Nanobody mutations at the surface of a Burkholderiales DUF6968 family protein

The starting nanobody covered a largely hydrophobic surface of its target, a DUF6968 family protein from Burkholderiales. CDR2 lay against a helix, CDR3 reached toward neighbouring strands, and CDR1 and the framework met loop residues, with salt bridges at the margins. All structures and binding outcomes here were computed, not measured.

Target sequence: MTKDEFTPVAQRVLILHDRAAGKSGEIRIAIGQPYWIEQDVEAACPVAIDGYFGRLADIRGIDPVSALSLALKFIDELLKGLPETQALSWPDGEPYFEV

Starting nanobody: QVQLVETGGGSVQAGDSLTLSCAASERTDGIFLTGWYRQVPGKEREPVAALLTRTGITNYADSVEGRFTISRDNAKNTMYLRMSSLKPEDTAVYYCAAGERLTPFGPDFYWGQGTQVTVSS

Predicted complex (target, then binder):
Amino acid sequence: MTKDEFTPVAQRVLILHDRAAGKSGEIRIAIGQPYWIEQDVEAACPVAIDGYFGRLADIRGIDPVSALSLALKFIDELLKGLPETQALSWPDGEPYFEV
Amino acid sequence: QVQLVETGGGSVQAGDSLTLSCAASERTDGIFLTGWYRQVPGKEREPVAALLTRTGITNYADSVEGRFTISRDNAKNTMYLRMSSLKPEDTAVYYCAAGERLTPFGPDFYWGQGTQVTVSS
Repeated sequence: MTKDEFTPVAQRVLILHDRAAGKSGEIRIAIGQPYWIEQDVEAACPVAIDGYFGRLADIRGIDPVSALSLALKFIDELLKGLPETQALSWPDGEPYFEV
Repeated sequence: QVQLVETGGGSVQAGDSLTLSCAASERTDGIFLTGWYRQVPGKEREPVAALLTRTGITNYADSVEGRFTISRDNAKNTMYLRMSSLKPEDTAVYYCAAGERLTPFGPDFYWGQGTQVTVSS
């Protein structure tokens, strides 16, 4: 699997609400299969927010499970860092982060 | 509109260090993501380093981990990429980029024009 492309093993679709632009739309988060960079030494997990900005570098961990866990945490921290003018909801309208 | 200008590229020898700068035309308080990307002719642009501006969390490509450091000087509205232990494989055009916000409606990622880094054996 190349660094620029991967087949997702999991995806999540959210609605991004941009109050500054007065617009809403879908964003897709993709998680790829964790893999060993060097067997029993270091692993990585591909992540992406598809559609609207460049692919991030794979998230590193001490093994594939660690890399996956850290990838999920990284995505969560990225989304929590969005500007105050943006908010996320599930497709059915429920807030993504607790109110 | 944010405009980004890279400086600091050039030709160096393997093992040398080089620092790239990316100056923004206005305050970047609304920027949530900034980073460095690079492109070798004939290949796709690849991520090098990213910084989540609100949390300070960094993300580095495998090939540069431990050698490159992304940082930001809030007072100067400038982002840096400090590159050490440079290798010929690091030869590329380096682009700084900034995302003012995620946007599902089109690109809201500002790109600089790029600066050439060439590393000789």

Numbering runs sequentially along each chain, not by an antibody scheme. Every mutation was in the binder, and each step was compared with the working design, the best one up to that point.

Step 1. Leu52Glu replaced a CDR2 leucine that packed against Phe74, Glu77 and Leu78 of the target helix. The binder was predicted to stick far less tightly, and the mutation was dropped. No reliable pose emerged. A carboxylate probably suited neither the two hydrophobic neighbours nor the negative charge of Glu77.

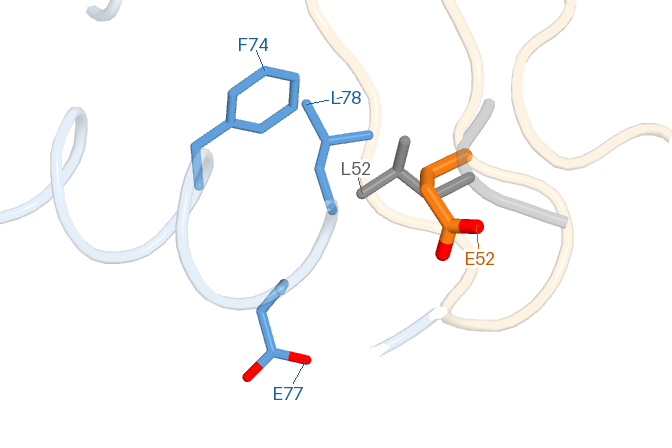
Leu52Glu beside target Phe74, Glu77 and Leu78, with the old side chain gray, the new one orange and target residues blue. Only one of the repeated predictions is pictured each time, with dashes for its possible hydrogen bonds; only those that persist from model to model count as bonds in the text.

Step 2. Arg101Val removed a CDR3 arginine that formed a salt bridge with target Asp18 and lay against Gln86. The computed call was worse, and the arginine stayed. The complex could not be modelled with confidence, perhaps because valine had neither the reach nor the charge for this polar margin.

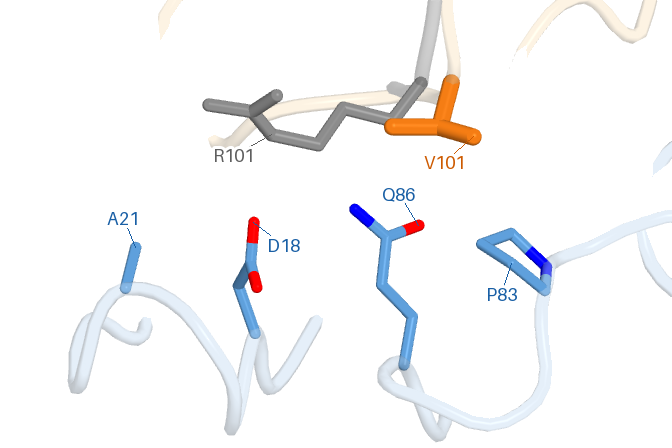
Arg101Val with target Asp18, Ala21, Pro83 and Gln86.

Step 3. Leu33Phe/Leu52Ala/Gly106Ser/Phe109His altered all three CDRs. Leu33 and Phe109 had rested on target Phe53, Leu52 had packed on the helix, and Gly106 had grazed target Tyr52. The predicted hold loosened, and the set was discarded. No dependable pose was found. Lost hydrophobic packing was plausible, but no single mutation could be blamed.

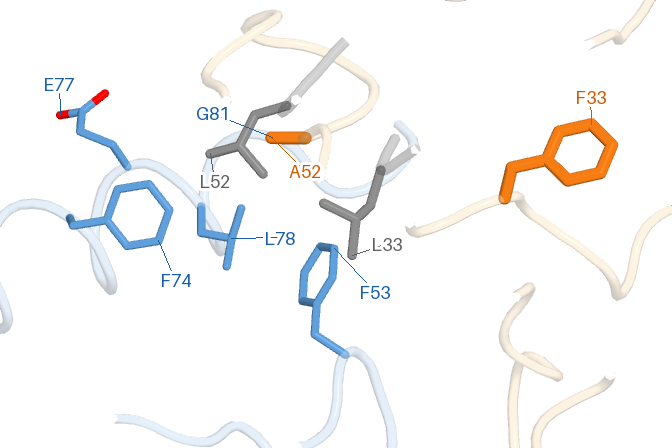
Leu52Ala and Leu33Phe with target Phe53, Phe74, Glu77, Leu78 and Gly81.

Step 4. Thr55Ser/Phe105Asp changed a CDR2 threonine that brushed target Glu77 and a CDR3 phenylalanine that lay over target Lys23, Ser24 and Gly25. The reading was a large probable gain in affinity, and this became the working design. In a shifted pose, Ser55 packed on Glu77, binder Phe32 reached target Gly81, and Asp105 only skimmed target Gly51. The smaller serine may have let CDR2 settle, or aspartate may have suited an exposed position; the two effects were not separated.

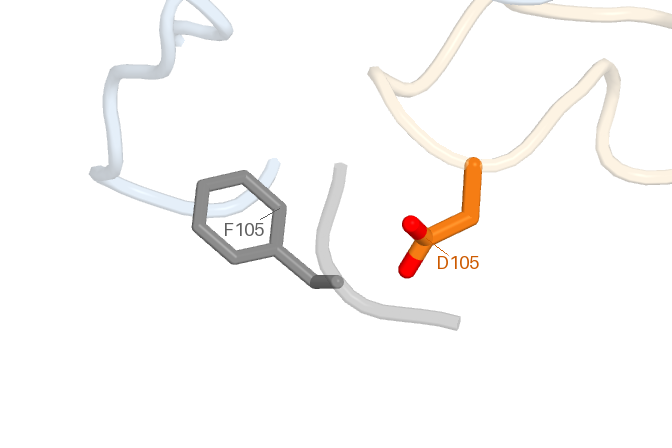
Phe105Asp, with the old binder laid onto the new pose and no target residue near enough to draw.

Step 5. Gly35Arg/Arg54Leu replaced a CDR1 glycine in faint contact with target Phe53 and a CDR2 arginine then hydrogen-bonded to the backbone of target Lys80. The binder was expected to stick much less tightly, so neither was kept. The pose was unresolved. Arginine may have been too bulky for the glycine's place, and a leucine side chain could not supply the hydrogen bond.

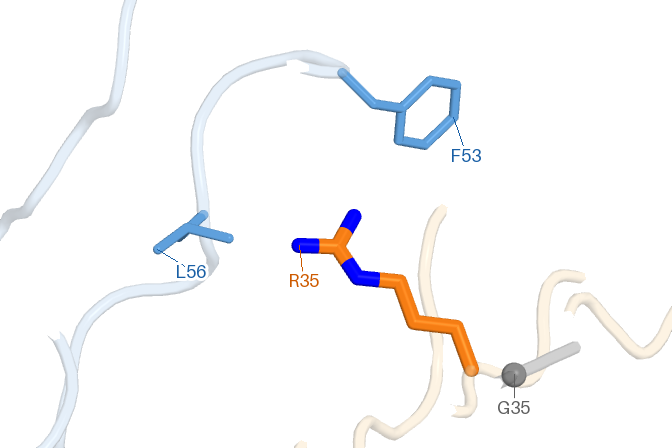
Gly35Arg with target Phe53 and Leu56.

Step 6. Phe32Trp enlarged a CDR1 ring that sat on target Leu78, Gly81 and Leu82. The computed call was no real difference, and the phenylalanine remained. Tryptophan kept those contacts and added target Pro83, suggesting that the site had room for bulk but did not reward it.

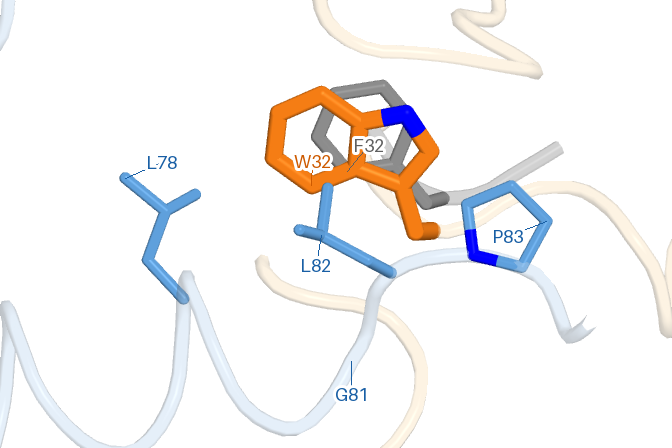
Phe32Trp with target Leu78, Gly81, Leu82 and Pro83.

Step 7. Ile57Leu moved the branch point of a CDR2 side chain packed against target Phe74 and Glu77. The modelled hold tightened, and the mutation was carried forward. Leucine touched the same two residues, so the contacts did not explain the gain; its shape may simply have fitted the helix better.

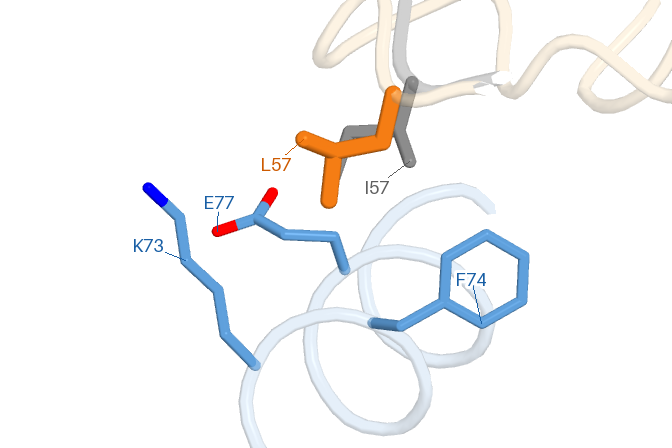
Ile57Leu with target Lys73, Phe74 and Glu77.

Step 8. Ser55Asp/Asn59Thr altered two CDR2 residues. Ser55 had packed on target Glu77, while Asn59 had touched target Leu56 and Phe74 and hydrogen-bonded to the Ala57 backbone. A large loss of affinity was predicted, and both were rejected. Thr59 preserved the asparagine's contacts, but Asp55 put a negative charge beside Glu77. Binder Arg54 gave up its backbone bond to target Lys80 and paired with Glu77. Charge repulsion was the likelier cause, though it was not tested alone.

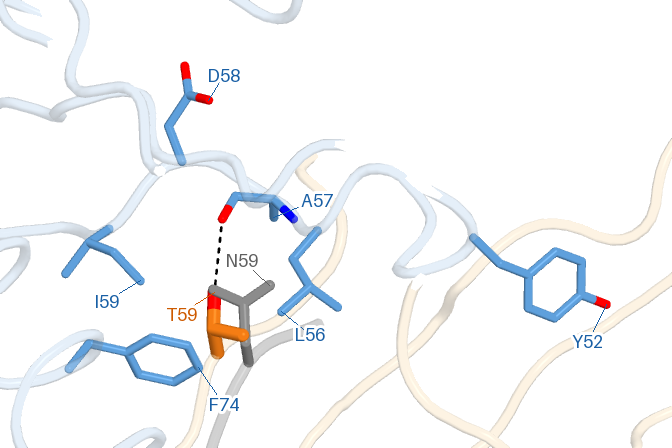
Asn59Thr with target Tyr52, Leu56, Ala57, Asp58, Ile59 and Phe74.

Step 9. Arg54Lys/Gly99Ala/Thr103Ser/Phe109Ile combined one CDR2 and three CDR3 mutations. Arg54 had bonded to the backbone of target Lys80 and packed on Gly81, Thr103 had grazed target Leu16, and Gly99 and Phe109 had no steady partner at this stage. The binder was predicted to stick more tightly, and all four were adopted. The pose shifted: Ile109 packed on target Phe53, Ala99 brushed it, and framework Tyr37 hydrogen-bonded to the backbone of target Arg55. Lys54 kept only the Gly81 contact. Better seating on the target loop may have accounted for the shared gain.

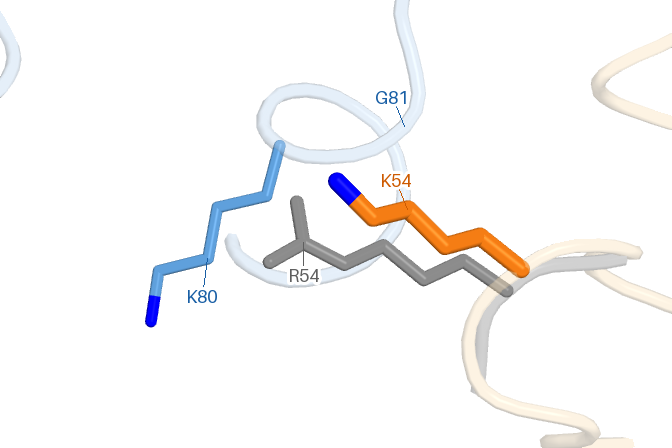
Arg54Lys with target Lys80 and Gly81.

Step 10. Phe32Leu/Thr58Ser/Arg101Lys/Gly106Ser came next. Phe32 had covered target Leu78, Gly81 and Leu82, and Arg101 had paired with target Asp18 while touching Pro83 and Gln86. Thr58 and Gly106 had only skimmed target Phe74 and Tyr52, respectively. The computed call was about the same, and the working design stood. Leu32 and Lys101 reproduced the earlier contacts, salt bridge included, suggesting that chemical class mattered more than identity at these positions.

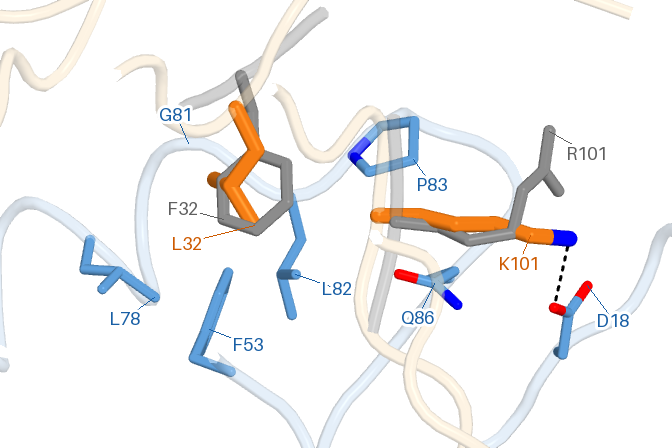
Phe32Leu and Arg101Lys with target Asp18, Phe53, Leu78, Gly81, Leu82, Pro83 and Gln86.

Step 11. Ser103Phe/Pro107Leu enlarged two CDR3 residues that lightly touched target Tyr52, with Ser103 also near target Leu16. The predicted hold loosened, and the pair was set aside. Leu107 packed on target Tyr52 and Phe53, whereas Phe103 made only glancing contacts. The added packing did not explain the loss; the binder loop may have depended on a small residue or a rigid proline.

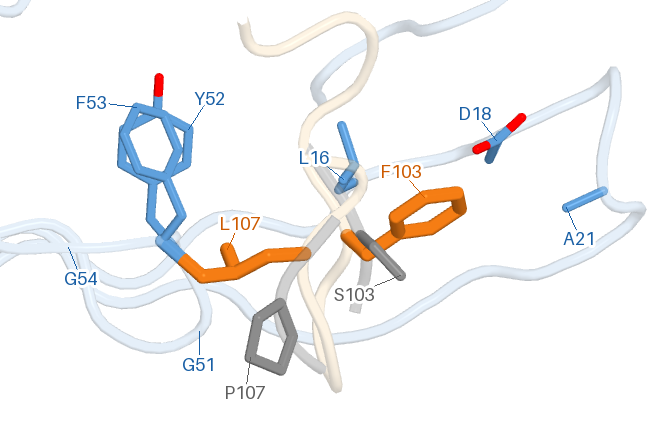
Ser103Phe and Pro107Leu with target Leu16, Asp18, Ala21, Gly51, Tyr52, Phe53 and Gly54.

Step 12. Ser55Thr/Leu57Glu/Leu102Lys changed three contacting residues. Ser55 and Leu57 had lain on target Glu77, Leu57 also on Phe74, and Leu102 had packed on target Leu82 with a backbone hydrogen bond to Gln86. The reading was a large probable loss of affinity, and none was retained. No trustworthy pose was obtained. Two charges had replaced leucines at hydrophobic contacts, one beside the like-charged Glu77, and either could have been responsible.

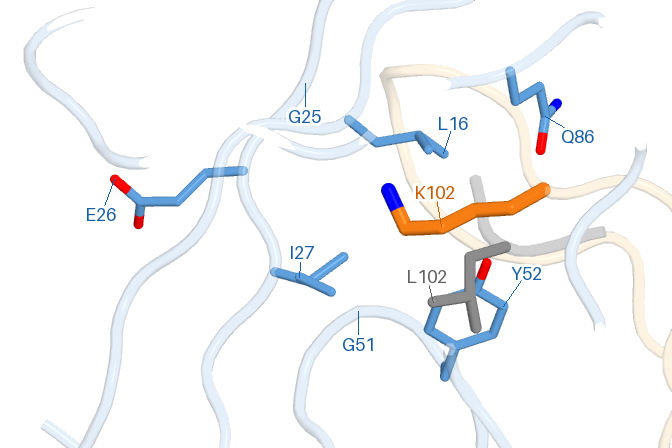
Leu102Lys with target Leu16, Gly25, Glu26, Ile27, Gly51, Tyr52 and Gln86.

Step 13. Gly30Ser/Glu100Thr/Ile109Phe altered a CDR1 glycine with no steady contact, a CDR3 glutamate that brushed target Pro83, and the isoleucine on target Phe53. The binder was expected to stick much as before, and the set was not taken up. Ser30 and Thr100 remained peripheral, while Phe109 packed on target Tyr52 instead, apparently an even trade of aromatic partners.

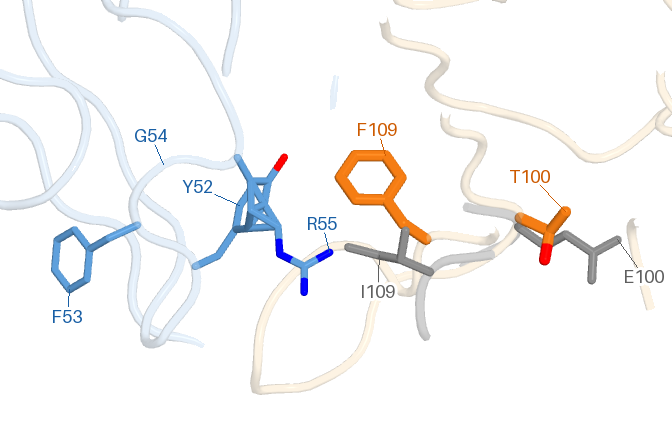
Ile109Phe and Glu100Thr with target Tyr52, Phe53, Gly54 and Arg55.

Step 14. Pro104Ile replaced a CDR3 proline that packed on target Leu16 and Gly25 and made a backbone hydrogen bond to target Tyr52. The computed call was no appreciable difference, so the working design kept proline. Isoleucine extended the packing to target Lys23 and Ser24 but lacked the hydrogen bond, and the two effects may have cancelled.

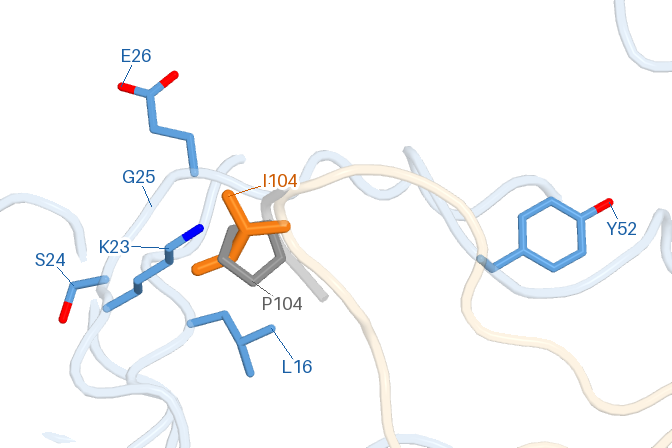
Pro104Ile with target Leu16, Lys23, Ser24, Gly25, Glu26 and Tyr52.

Step 15. Phe32Leu/Thr34Ile/Pro104Ile revisited the phenylalanine on target Leu78, Gly81 and Leu82 and the proline on target Leu16 and Gly25, and changed a CDR1 threonine with no steady contact. The modelled hold tightened, and this became the working design. Leu32 kept its partners and Ile104 packed as in step 14. Binder Tyr37, Lys54 and Asp62 gained polar contacts with target Tyr52, Gly81 and Arg60, respectively. Ile34 stayed off the target but, as the only previously untried mutation, may have helped indirectly; a combined effect was equally possible.

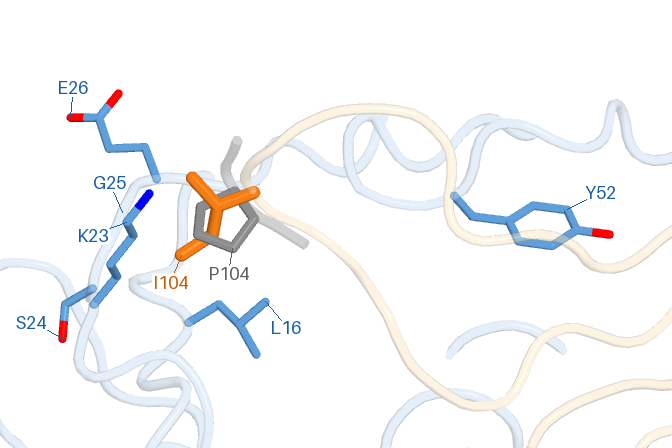
Pro104Ile with target Leu16, Lys23, Ser24, Gly25, Glu26 and Tyr52.

Step 16. Leu32Phe/Leu52Gln/Ser55Thr/Leu102Tyr changed three residues along the target helix and the CDR3 leucine, which by then sat among target Ile49, Gly51, Tyr52 and Leu82. A large drop in affinity was predicted, and the set was discarded. Gln52 hydrogen-bonded to the backbone of target Leu78 and Gly81 but left Phe74 and Glu77. Tyr102 lost Ile49, Gly51 and Leu82, and Thr55 only grazed Glu77. The new bonds probably could not repay the disturbed packing.

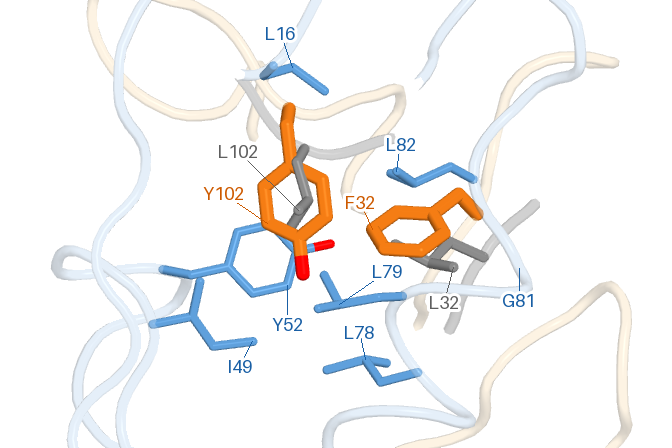
Leu102Tyr and Leu32Phe with target Leu16, Ile49, Tyr52, Leu78, Leu79, Gly81 and Leu82.

Step 17. Leu52Tyr put a ring in place of the leucine on target Phe74, Glu77 and Leu78. The binder was predicted to stick far less tightly, and leucine was retained. The tyrosine reached only Phe74, the pose shifted, and framework Tyr37 and Arg45 lost their hydrogen bonds to target Arg55. Together with step 1, this suggested a site selective for shape as well as hydrophobicity.

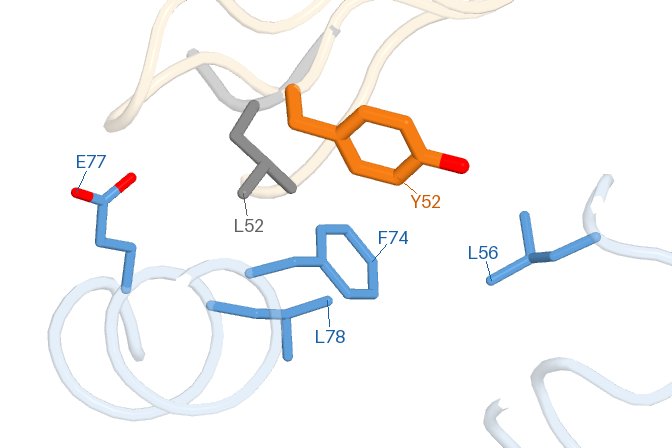
Leu52Tyr with target Leu56, Phe74, Glu77 and Leu78.

Step 18. Ser103Leu/Asp105Trp/Pro107Trp added bulk to CDR3. Ser103 had shared a backbone hydrogen bond with target Gly51, Asp105 had by then formed a salt bridge with target Lys23, and Pro107 had brushed target Phe53. The computed call was worse, and the mutations were dropped. Trp107 packed on target Ile49, Tyr52, Phe53 and Leu78, but both polar links vanished and Trp105 found no steady partner. As in step 11, larger residues may have distorted the loop.

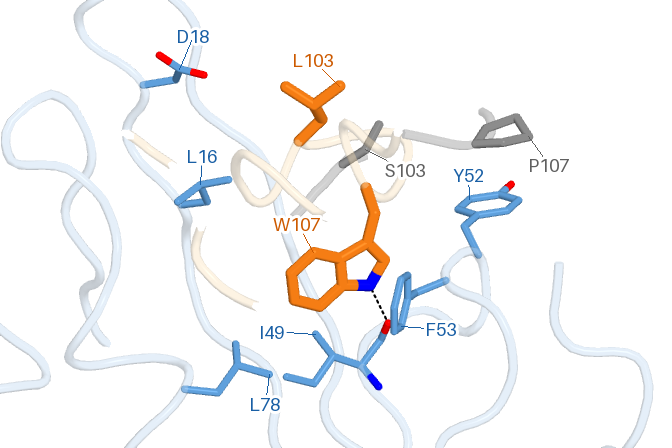
Pro107Trp and Ser103Leu with target Leu16, Asp18, Ile49, Tyr52, Phe53 and Leu78, the old binder laid onto the new pose.

The best design overall was that of step 15, which also carried the mutations of steps 4, 7 and 9. It was predicted to bind far better than the starting nanobody, with a confidently modelled interface.

Final nanobody: QVQLVETGGGSVQAGDSLTLSCAASERTDGILLIGWYRQVPGKEREPVAALLTKSGLTNYADSVEGRFTISRDNAKNTMYLRMSSLKPEDTAVYYCAAAERLSIDGPDIYWGQGTQVTVSS

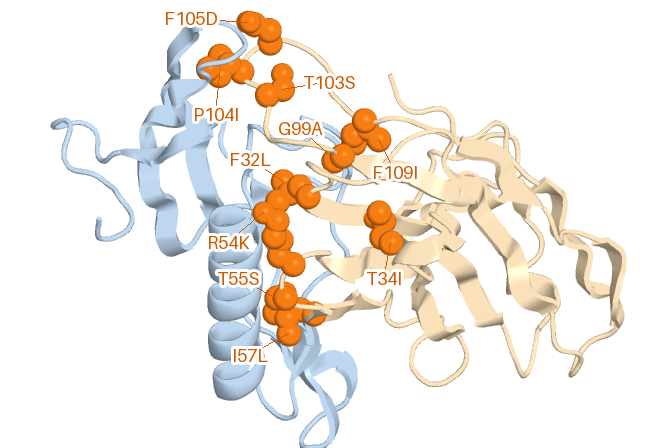
The final complex, with the target pale blue, the binder pale orange and side chains that differ from the start as orange spheres.

The predictions favored a binder with medium-sized aliphatic side chains on the target's hydrophobic surface. The clearest preference was for leucine at binder position 52, against target Phe74, Glu77 and Leu78, where every replacement, alone or in combination, fared worse. Leucine also suited position 57 on the same helix and position 102 between target Ile49, Tyr52 and Leu82. Positions 32, 104 and 109 accepted more than one hydrophobic residue.

Around this core, the favored designs had a small, neutral serine at 55 and a long, basic side chain at 54 and 101, although the salt bridge from Arg101 to target Asp18 was absent from the final model. Asp105 paired with target Lys23, while framework Tyr37, Arg45 and Pro47 held the loop around target Arg55, and framework Asp62 and Glu65 paired with target Arg60. The predictions disfavored acidic residues facing target Glu77, polar or aromatic replacements for Leu52 and Leu102, and added bulk at 103 and 107, though much of that evidence came from combined mutations. Additional contacts alone did not reliably improve predicted binding.